Scientist: The target is the NADP-dependent 3-hydroxy acid dehydrogenase YdfG from Eubacteriales.

Target sequence: MRRRTKRIALITGASSGLGAEFARQIDQSEERIDEIWLLARREDRLREVAQSLKKACRLVPMDLTKEENLDALEMMLAADQVRIGLLINCAGFGKIGSYASVDRHQAARMIDLNCKAAVAVSQLALDFMEEGDRILEIVSASAFLPLPGLNVYAASKAFLYAYARALRKELEPRHIAVTAVCPYWIKDTEFIDGAKSTESPDSDLVIRSFPMSSRARRVVRDALWASRKGLALSCSGLPATMMHLLLPLLPTEAVLNLWMKTVK

Starting minibinder: SEKKEKLLAALREAAAKTKDPKQKQLLNDLAEHIEDDDDDDDDYPAHLFISPGDDFIVFAGVDDDEPVVTVIDV

This is the structural model for those sequences.
Amino acid sequence: MRRRTKRIALITGASSGLGAEFARQIDQSEERIDEIWLLARREDRLREVAQSLKKACRLVPMDLTKEENLDALEMMLAADQVRIGLLINCAGFGKIGSYASVDRHQAARMIDLNCKAAVAVSQLALDFMEEGDRILEIVSASAFLPLPGLNVYAASKAFLYAYARALRKELEPRHIAVTAVCPYWIKDTEFIDGAKSTESPDSDLVIRSFPMSSRARRVVRDALWASRKGLALSCSGLPATMMHLLLPLLPTEAVLNLWMKTVK
Amino acid sequence: SEKKEKLLAALREAAAKTKDPKQKQLLNDLAEHIEDDDDDDDDYPAHLFISPGDDFIVFAGVDDDEPVVTVIDV
Repeated sequence: MRRRTKRIALITGASSGLGAEFARQIDQSEERIDEIWLLARREDRLREVAQSLKKACRLVPMDLTKEENLDALEMMLAADQVRIGLLINCAGFGKIGSYASVDRHQAARMIDLNCKAAVAVSQLALDFMEEGDRILEIVSASAFLPLPGLNVYAASKAFLYAYARALRKELEPRHIAVTAVCPYWIKDTEFIDGAKSTESPDSDLVIRSFPMSSRARRVVRDALWASRKGLALSCSGLPATMMHLLLPLLPTEAVLNLWMKTVK
Repeated sequence: SEKKEKLLAALREAAAKTKDPKQKQLLNDLAEHIEDDDDDDDDYPAHLFISPGDDFIVFAGVDDDEPVVTVIDV
């Protein structure tokens, strides 16, 4: 039987605040998406998100830092013969502190999830994507400046930002759009509170609070709009915008010294 | 929403003054995007967008009850 290829939205970090908000808005506004695949470690959290959605959902509980899980994901995509119309790379977490308080295992986990897993999922997904399909890489306003006290997190988001911008250019011949989404820090206050938690973020921790604040709703709404327009960047909030526009004009040390006054 | 109406007016004024068709189209599209939002939250923090060709930047929002719309050629 010749059936139209099932077009999915694939959302990593889907049980967290931003990931869950992406799922809700994709459910409401992305008419060409037939099914939403929700990826996170905790199936119970994924089930909670799926209960609010009208589109068909697939719950994919897995740890994306494990290579065997990436292989399993690829096999699931192939078995269902899907097209990834929309990829949301939203999995990640952060920890606040100097080198003395963020140990090497936490630092390595941030890199594994925020950088390695994000690249791996992007590379894997491209075999299932076609002209007109879209990728959103969830970065952060912290990507634009080295930040003492948020060191590895900010560095991991700078990595992802550079990756997203370069990938966008590489994919121009395939007509696949890549948008870097850079939420503002005040919005990240809930995220930072989770980053301060003595408990490791659970699976797919980007945003801990649920339901989303009105700012999260607007961030996701603007990101999906920017993605549909093929824009390279959707950067929320004045400080993130100022950091992006003004940092090339200022000596890095002056900006760092000013930042150190705000974190003491 | 008063902030919404101020921002829409500023976006439409910027679109009317802009000669570049790509910039005019993006400004008008952004105005429609904002107008279609039925959220009653009257908070429009500034947003930055980079054009598909990386050839201009749109900065738009409301800062301290004043609308800001700027287009920067790259």

All structures and binding outcomes here are computed, not measured.

What's the binding verdict on editing the binder's His33 to Asp and His47 to Arg?

Colleague: Unfavorable: predicted binding is far weaker, so the starting design remains the current lead. Both histidines hydrogen-bond to the target's Asp222, and His33 also engages its Arg221 and Trp225. The candidate cannot be placed reliably, so there are no new contacts to show which edit matters.

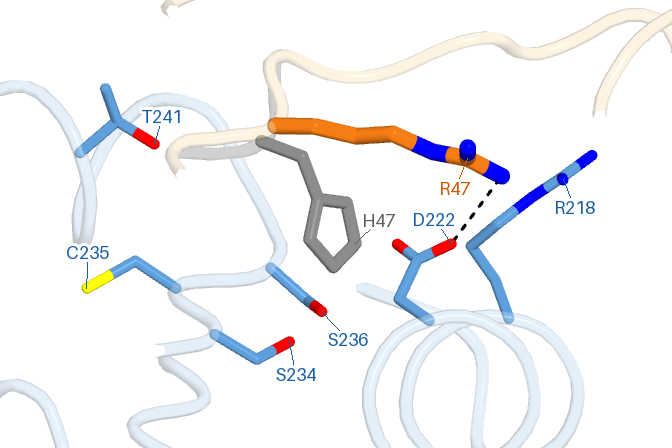
His47 to Arg near target Arg218, Asp222 and Ser236, with the old side chain gray, the new one orange and target residues blue. In every panel, a dashed line is a polar contact in that particular model; some don't hold up in repeat predictions, and the text doesn't count them.

Scientist: Do Asp39 to Lys and Ile50 to Val disrupt association with the target?

Colleague: No, predicted association is about the same, and the current lead stays. Lys39 rests against the target's Arg217 without the old salt bridge, but binder Asp41 gains bridges to target Arg217 and Arg218, perhaps compensating. Val50, still hydrophobic, keeps the packing against target Ala232 and Leu233.

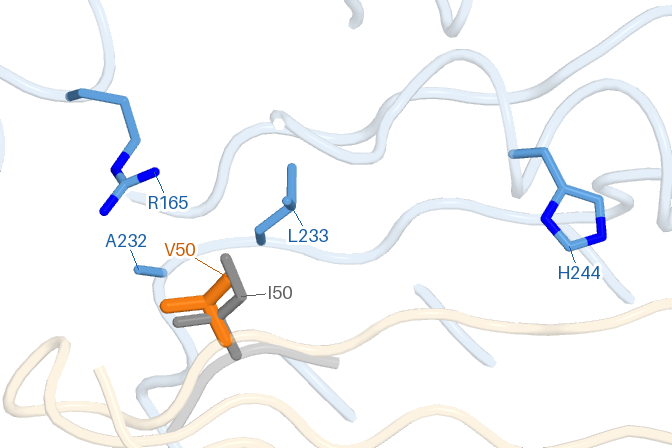
Ile50 to Val beside target Ala232 and Leu233.

Scientist: Can you tell me whether Asp54 to Gly damages the interface?

Colleague: No, it is predicted to benefit binding, and this candidate becomes the current lead. The loop gives up salt bridges to the target's Arg165, Arg168 and Lys169. In exchange, binder Ala46 packs against target Met243, Leu48 against target Cys235, and Ile50 gains a backbone hydrogen bond to target Leu233. A flexible glycine may let the preceding strand settle better.

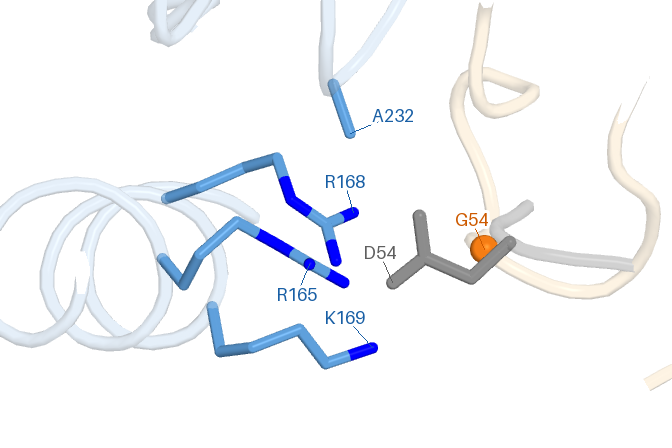
Asp54 to Gly near target Arg165, Arg168 and Lys169.

Scientist: Any binding benefit from Asp39 to Arg with Asp42 to Met?

Colleague: None. The pair is a predicted liability and is dropped. Arg39 still meets the target's Arg217 but cannot form the salt bridge, while Met42, at a previously unengaged position, only grazes target Ser214. Lysine was tolerated at 39, so the cost may lie in removing both acids near the target's arginines.

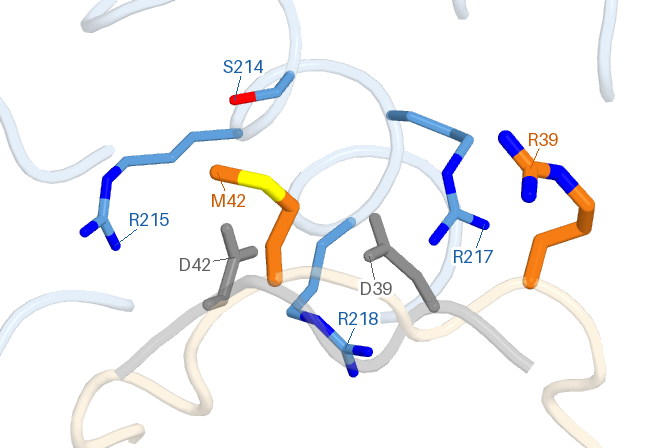
Asp39 to Arg and Asp42 to Met near target Ser214, Arg217 and Arg218.

Scientist: What's the verdict on Asp29 to Tyr and Asp39 to Tyr?

Colleague: Unfavorable: modelled binding is much weaker. These aspartates form salt bridges with the target's Lys229 and Arg217, respectively, which neutral tyrosines cannot replace. That is a plausible cause, but the candidate has no trustworthy bound structure to check.

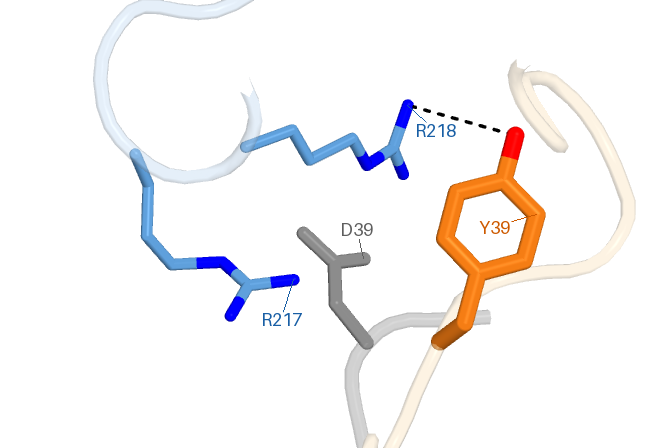
Asp39 to Tyr beside target Arg217 and Arg218.

Scientist: Do Asp36 to Glu and Ser51 to Arg disrupt association?

Colleague: Yes, predicted association is badly disrupted. Before and after, position 36 only brushes the target's Arg221, and position 51 its Leu231, so local contacts explain little. The binder shifts, however, and its Ala46 loses a backbone hydrogen bond to target Leu238 and packing against target Met243.

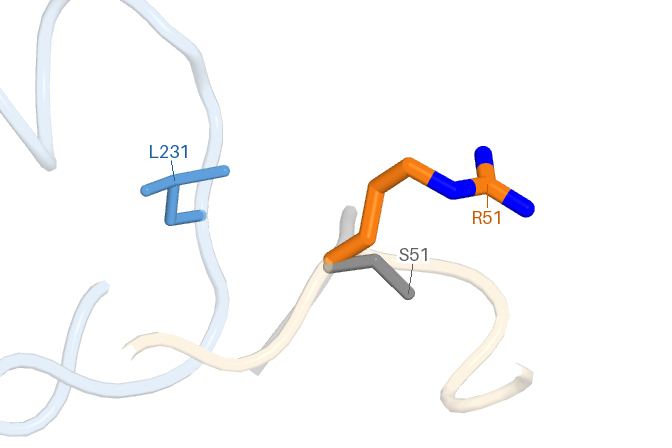
Ser51 to Arg beside target Leu231.

Scientist: Would Leu26 to Val with Tyr44 to Phe damage the interface?

Colleague: Yes, binding is expected to suffer greatly. Leu26, on the binder's second helix, reaches the target's Trp225 and Leu231, whereas the shorter valine makes no lasting contact. In the loop, Tyr44 lies against target Arg218, which phenylalanine, lacking the hydroxyl, hardly meets. Either loss could be responsible.

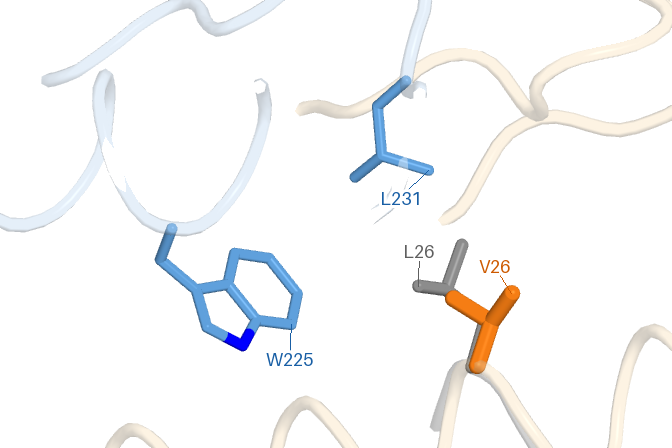
Leu26 to Val near target Trp225 and Leu231.

Scientist: Any benefit from Asp37 to Ala and Asp42 to Asn?

Colleague: None, predicted binding is weaker. Asp37 forms salt bridges with the target's Arg217, Arg218 and Arg221, while alanine keeps only the packing against Arg221. Position 42 has no stable partner either way, so the lost charge at 37 is the likelier cause.

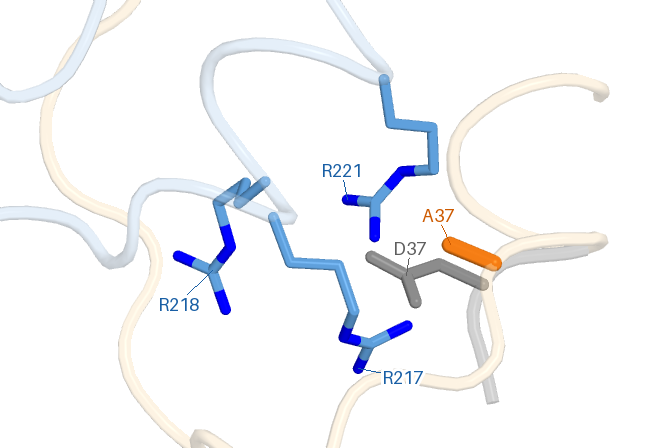
Asp37 to Ala near target Arg217, Arg218 and Arg221.

Scientist: What's the binding verdict on Asp63 to Pro?

Colleague: Indifferent: no real change is predicted, and the edit is not kept. On the binder's second strand, Asp63 rests against the target's Ala240, whereas proline just skims its Leu238. Gains elsewhere, including a hydrogen bond from binder His47 to target Ser234, may offset the lost packing.

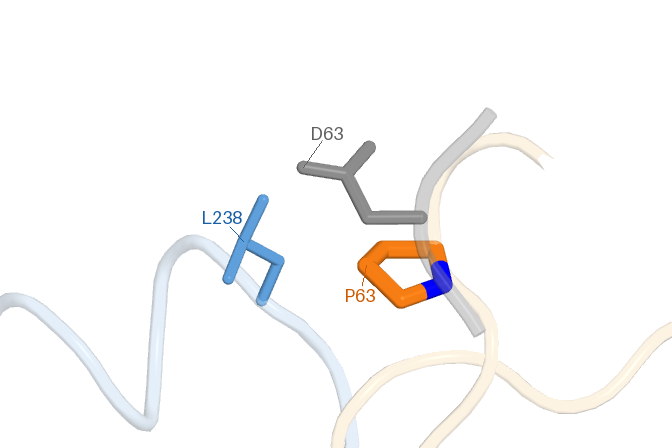
Asp63 to Pro near target Leu238, with the old binder laid onto the new pose.

Scientist: Do Asp39 to Glu and Leu48 to Pro disrupt association?

Colleague: Yes, severely, according to the prediction, and no dependable bound arrangement emerges. Leu48, in the binder's first strand, pairs its backbone with the target's Cys235. Proline lacks an amide hydrogen and fits strands poorly, making it more suspect than glutamate, which preserves the charge that pairs with target Arg217.

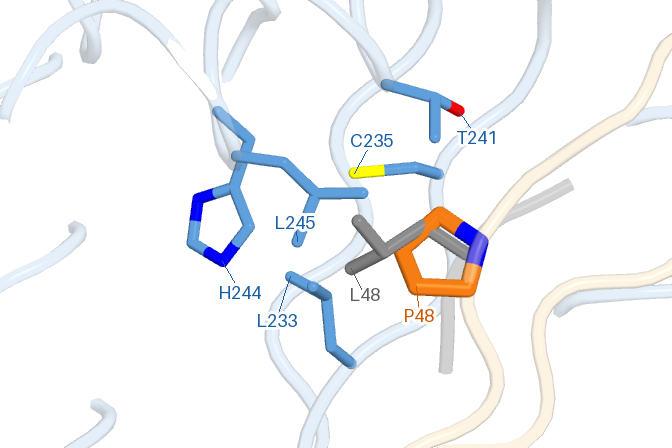
Leu48 to Pro beside target Leu233 and Cys235.

Scientist: Can you tell me whether Asp36 to Met and Ile50 to Glu damage the interface?

Colleague: Yes, modelled binding suffers. Glu50 gains a salt bridge to the target's Arg165, but isoleucine's packing and backbone bonds with target Ala232 and Leu233 disappear, and the binder moves. That looks like a poor trade. Position 36 stays at the fringe of target Arg221.

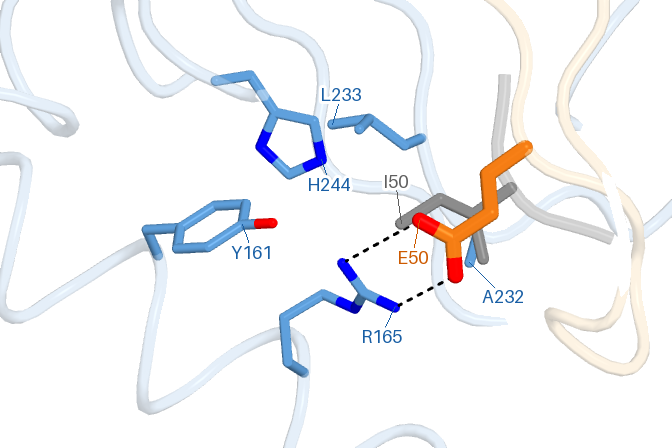
Ile50 to Glu near target Arg165, Ala232 and Leu233.

Scientist: Any benefit from Leu48 to Ile together with Ile50 to Glu?

Colleague: None, they are a large predicted liability. Here Glu50 bridges to the target's Arg165 while keeping its strand contacts. Ile48 stays paired with target Cys235 but trades target Leu233 for Thr241 and His244. The binder shifts and its Ala46 loses the backbone bond to target Leu238, suggesting a less well seated strand.

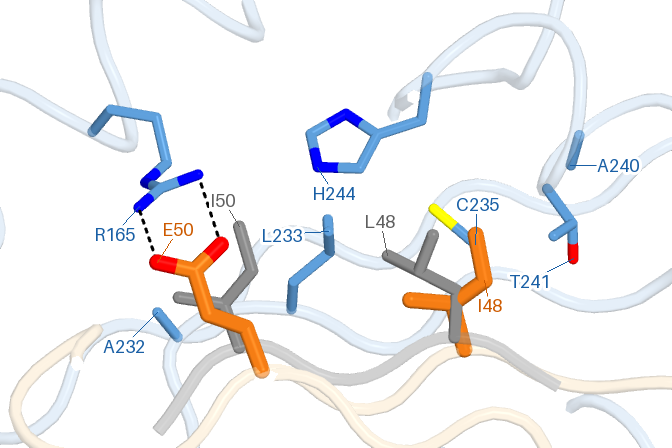
Leu48 to Ile and Ile50 to Glu near target Arg165, Leu233, Cys235 and His244.

Scientist: What's the verdict on Tyr44 to Phe and Pro52 to Leu?

Colleague: Unfavorable: far weaker predicted binding. Phe44 largely loses tyrosine's contact with the target's Arg218. Leu52 keeps the backbone bond to target Arg168 and packing against Gly230, but loses target Leu231. The binder also shifts, perhaps because proline's rigid ring helps shape this loop, though the edits cannot be separated.

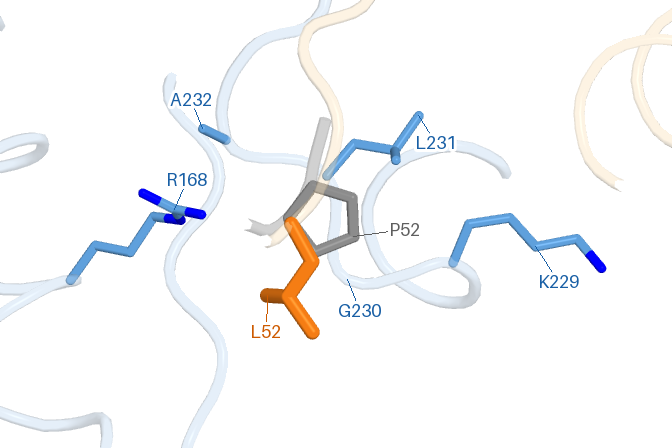
Pro52 to Leu near target Arg168, Gly230 and Leu231.

Scientist: Do Leu48 to Met and Ile50 to Met disrupt association?

Colleague: No, predicted association is promoted, making this the current lead. Both positions keep their backbone pairing. Met48 now reaches the target's Leu246, and Met50 adds target Arg165 to its packing against Ala232 and Leu233. Long, flexible hydrophobic side chains seem to extend the contact without disturbing the strand, although either edit could supply the gain.

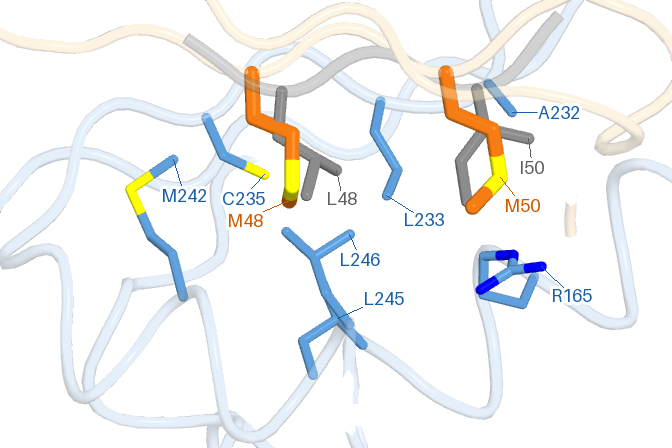
Leu48 to Met and Ile50 to Met near target Arg165, Leu233, Cys235 and Leu246.

Scientist: Would Asp36 to Val and Met50 to Gly damage the interface?

Colleague: Yes, computed binding suffers heavily. Gly50 keeps the backbone bonds but has no side chain to lay against the target's Arg165, Ala232 and Leu233, and binder Met48 loses target Leu246. Backbone pairing alone may be insufficient. Val36 gives up only a faint contact with target Arg221, but could contribute, since neighboring Asp37 loses its bridge to target Arg217.

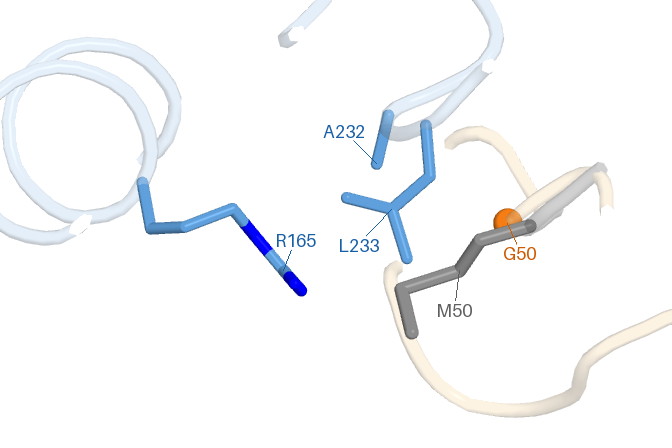
Met50 to Gly beside target Arg165, Ala232 and Leu233.

Scientist: Any binding benefit from His47 to Ser and Asp73 to Glu?

Colleague: Yes, a predicted benefit, and both join the current lead. Serine loses histidine's hydrogen bond to the target's Asp222 and touches that area only lightly. Meanwhile, binder Ala46 gains packing against target Leu238, Asp63 against target Ala240, and Gly53 a backbone hydrogen bond to target Lys169. A smaller residue at 47 may ease the fit. Position 73 has no persistent target contact either way, though an indirect effect is possible.

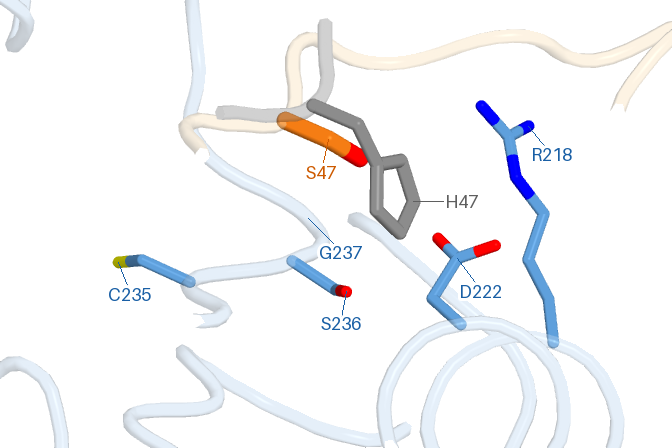
His47 to Ser near target Asp222, Cys235, Ser236 and Gly237.

Scientist: What's the verdict on Leu30 to Ile and Phe59 to Ile?

Colleague: Unfavorable: weaker binding is predicted. Position 30 keeps its contact with the target's Trp225. On the second strand, Phe59 spans target Ala240 and Met243, while isoleucine reaches only Met243, so losing the broad ring may be the cost.

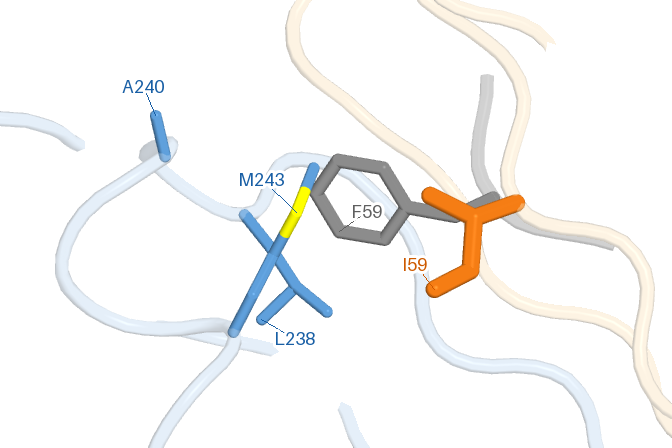
Phe59 to Ile near target Leu238, Ala240 and Met243.

Scientist: Do Tyr44 to Phe and Pro52 to Leu disrupt association when made on this current lead?

Colleague: Yes, predicted association is strongly disrupted. Again Phe44 scarcely reaches the target's Arg218, and Leu52 loses proline's contact with target Leu231. The repetition suggests that at least one of those contacts matters.

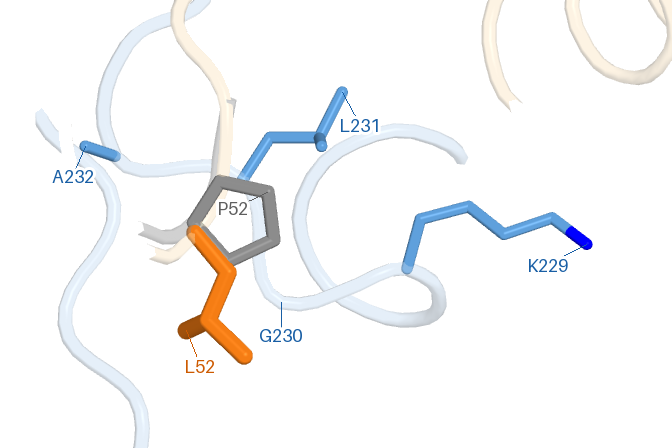
Pro52 to Leu beside target Gly230 and Leu231.

Scientist: Which design comes out best overall?

Colleague: The one carrying His47 to Ser, Leu48 to Met, Ile50 to Met, Asp54 to Gly and Asp73 to Glu. Its predicted binding is far better than the starting design's, and its interface is modelled with confidence.

Final sequence: SEKKEKLLAALREAAAKTKDPKQKQLLNDLAEHIEDDDDDDDDYPASMFMSPGGDFIVFAGVDDDEPVVTVIEV

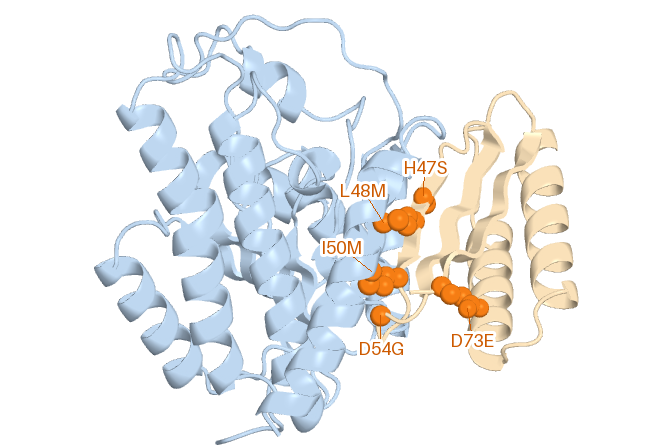
The final complex, with the target pale blue, the binder pale orange and side chains that differ from the start as orange spheres.

Scientist: What does this target want from a binder?

Colleague: The predictions favor a strand, binder positions 46 to 50, paired backbone to backbone with the target's Ala232 to Leu238 stretch. They favor a small residue at 47 and long, flexible hydrophobics at 48 and 50, flanking the aromatic Phe49, which sits against target Trp225 and Leu231. The following loop does best with proline at 52 and glycine at 54, even at the price of salt bridges.

Around that strand, the favored binder keeps Leu26 and Leu30 against target Leu231 and Trp225, Tyr44 against target Arg218, and Phe59 over target Ala240 and Met243. Its His33 hydrogen-bonds to target Arg221 and Asp222, while acids at 29 and 37 meet the target's Lys229, Arg217 and Arg221.

The predictions argue against proline at 48, glutamate or glycine at 50, arginine at 47 or 51, trimming the hydrophobic side chains at 26 and 59, and removing the acids at 29 and 37. Most of these edits come in pairs, so their individual roles remain inferences, and only glycine at 54 shows a predicted benefit on its own.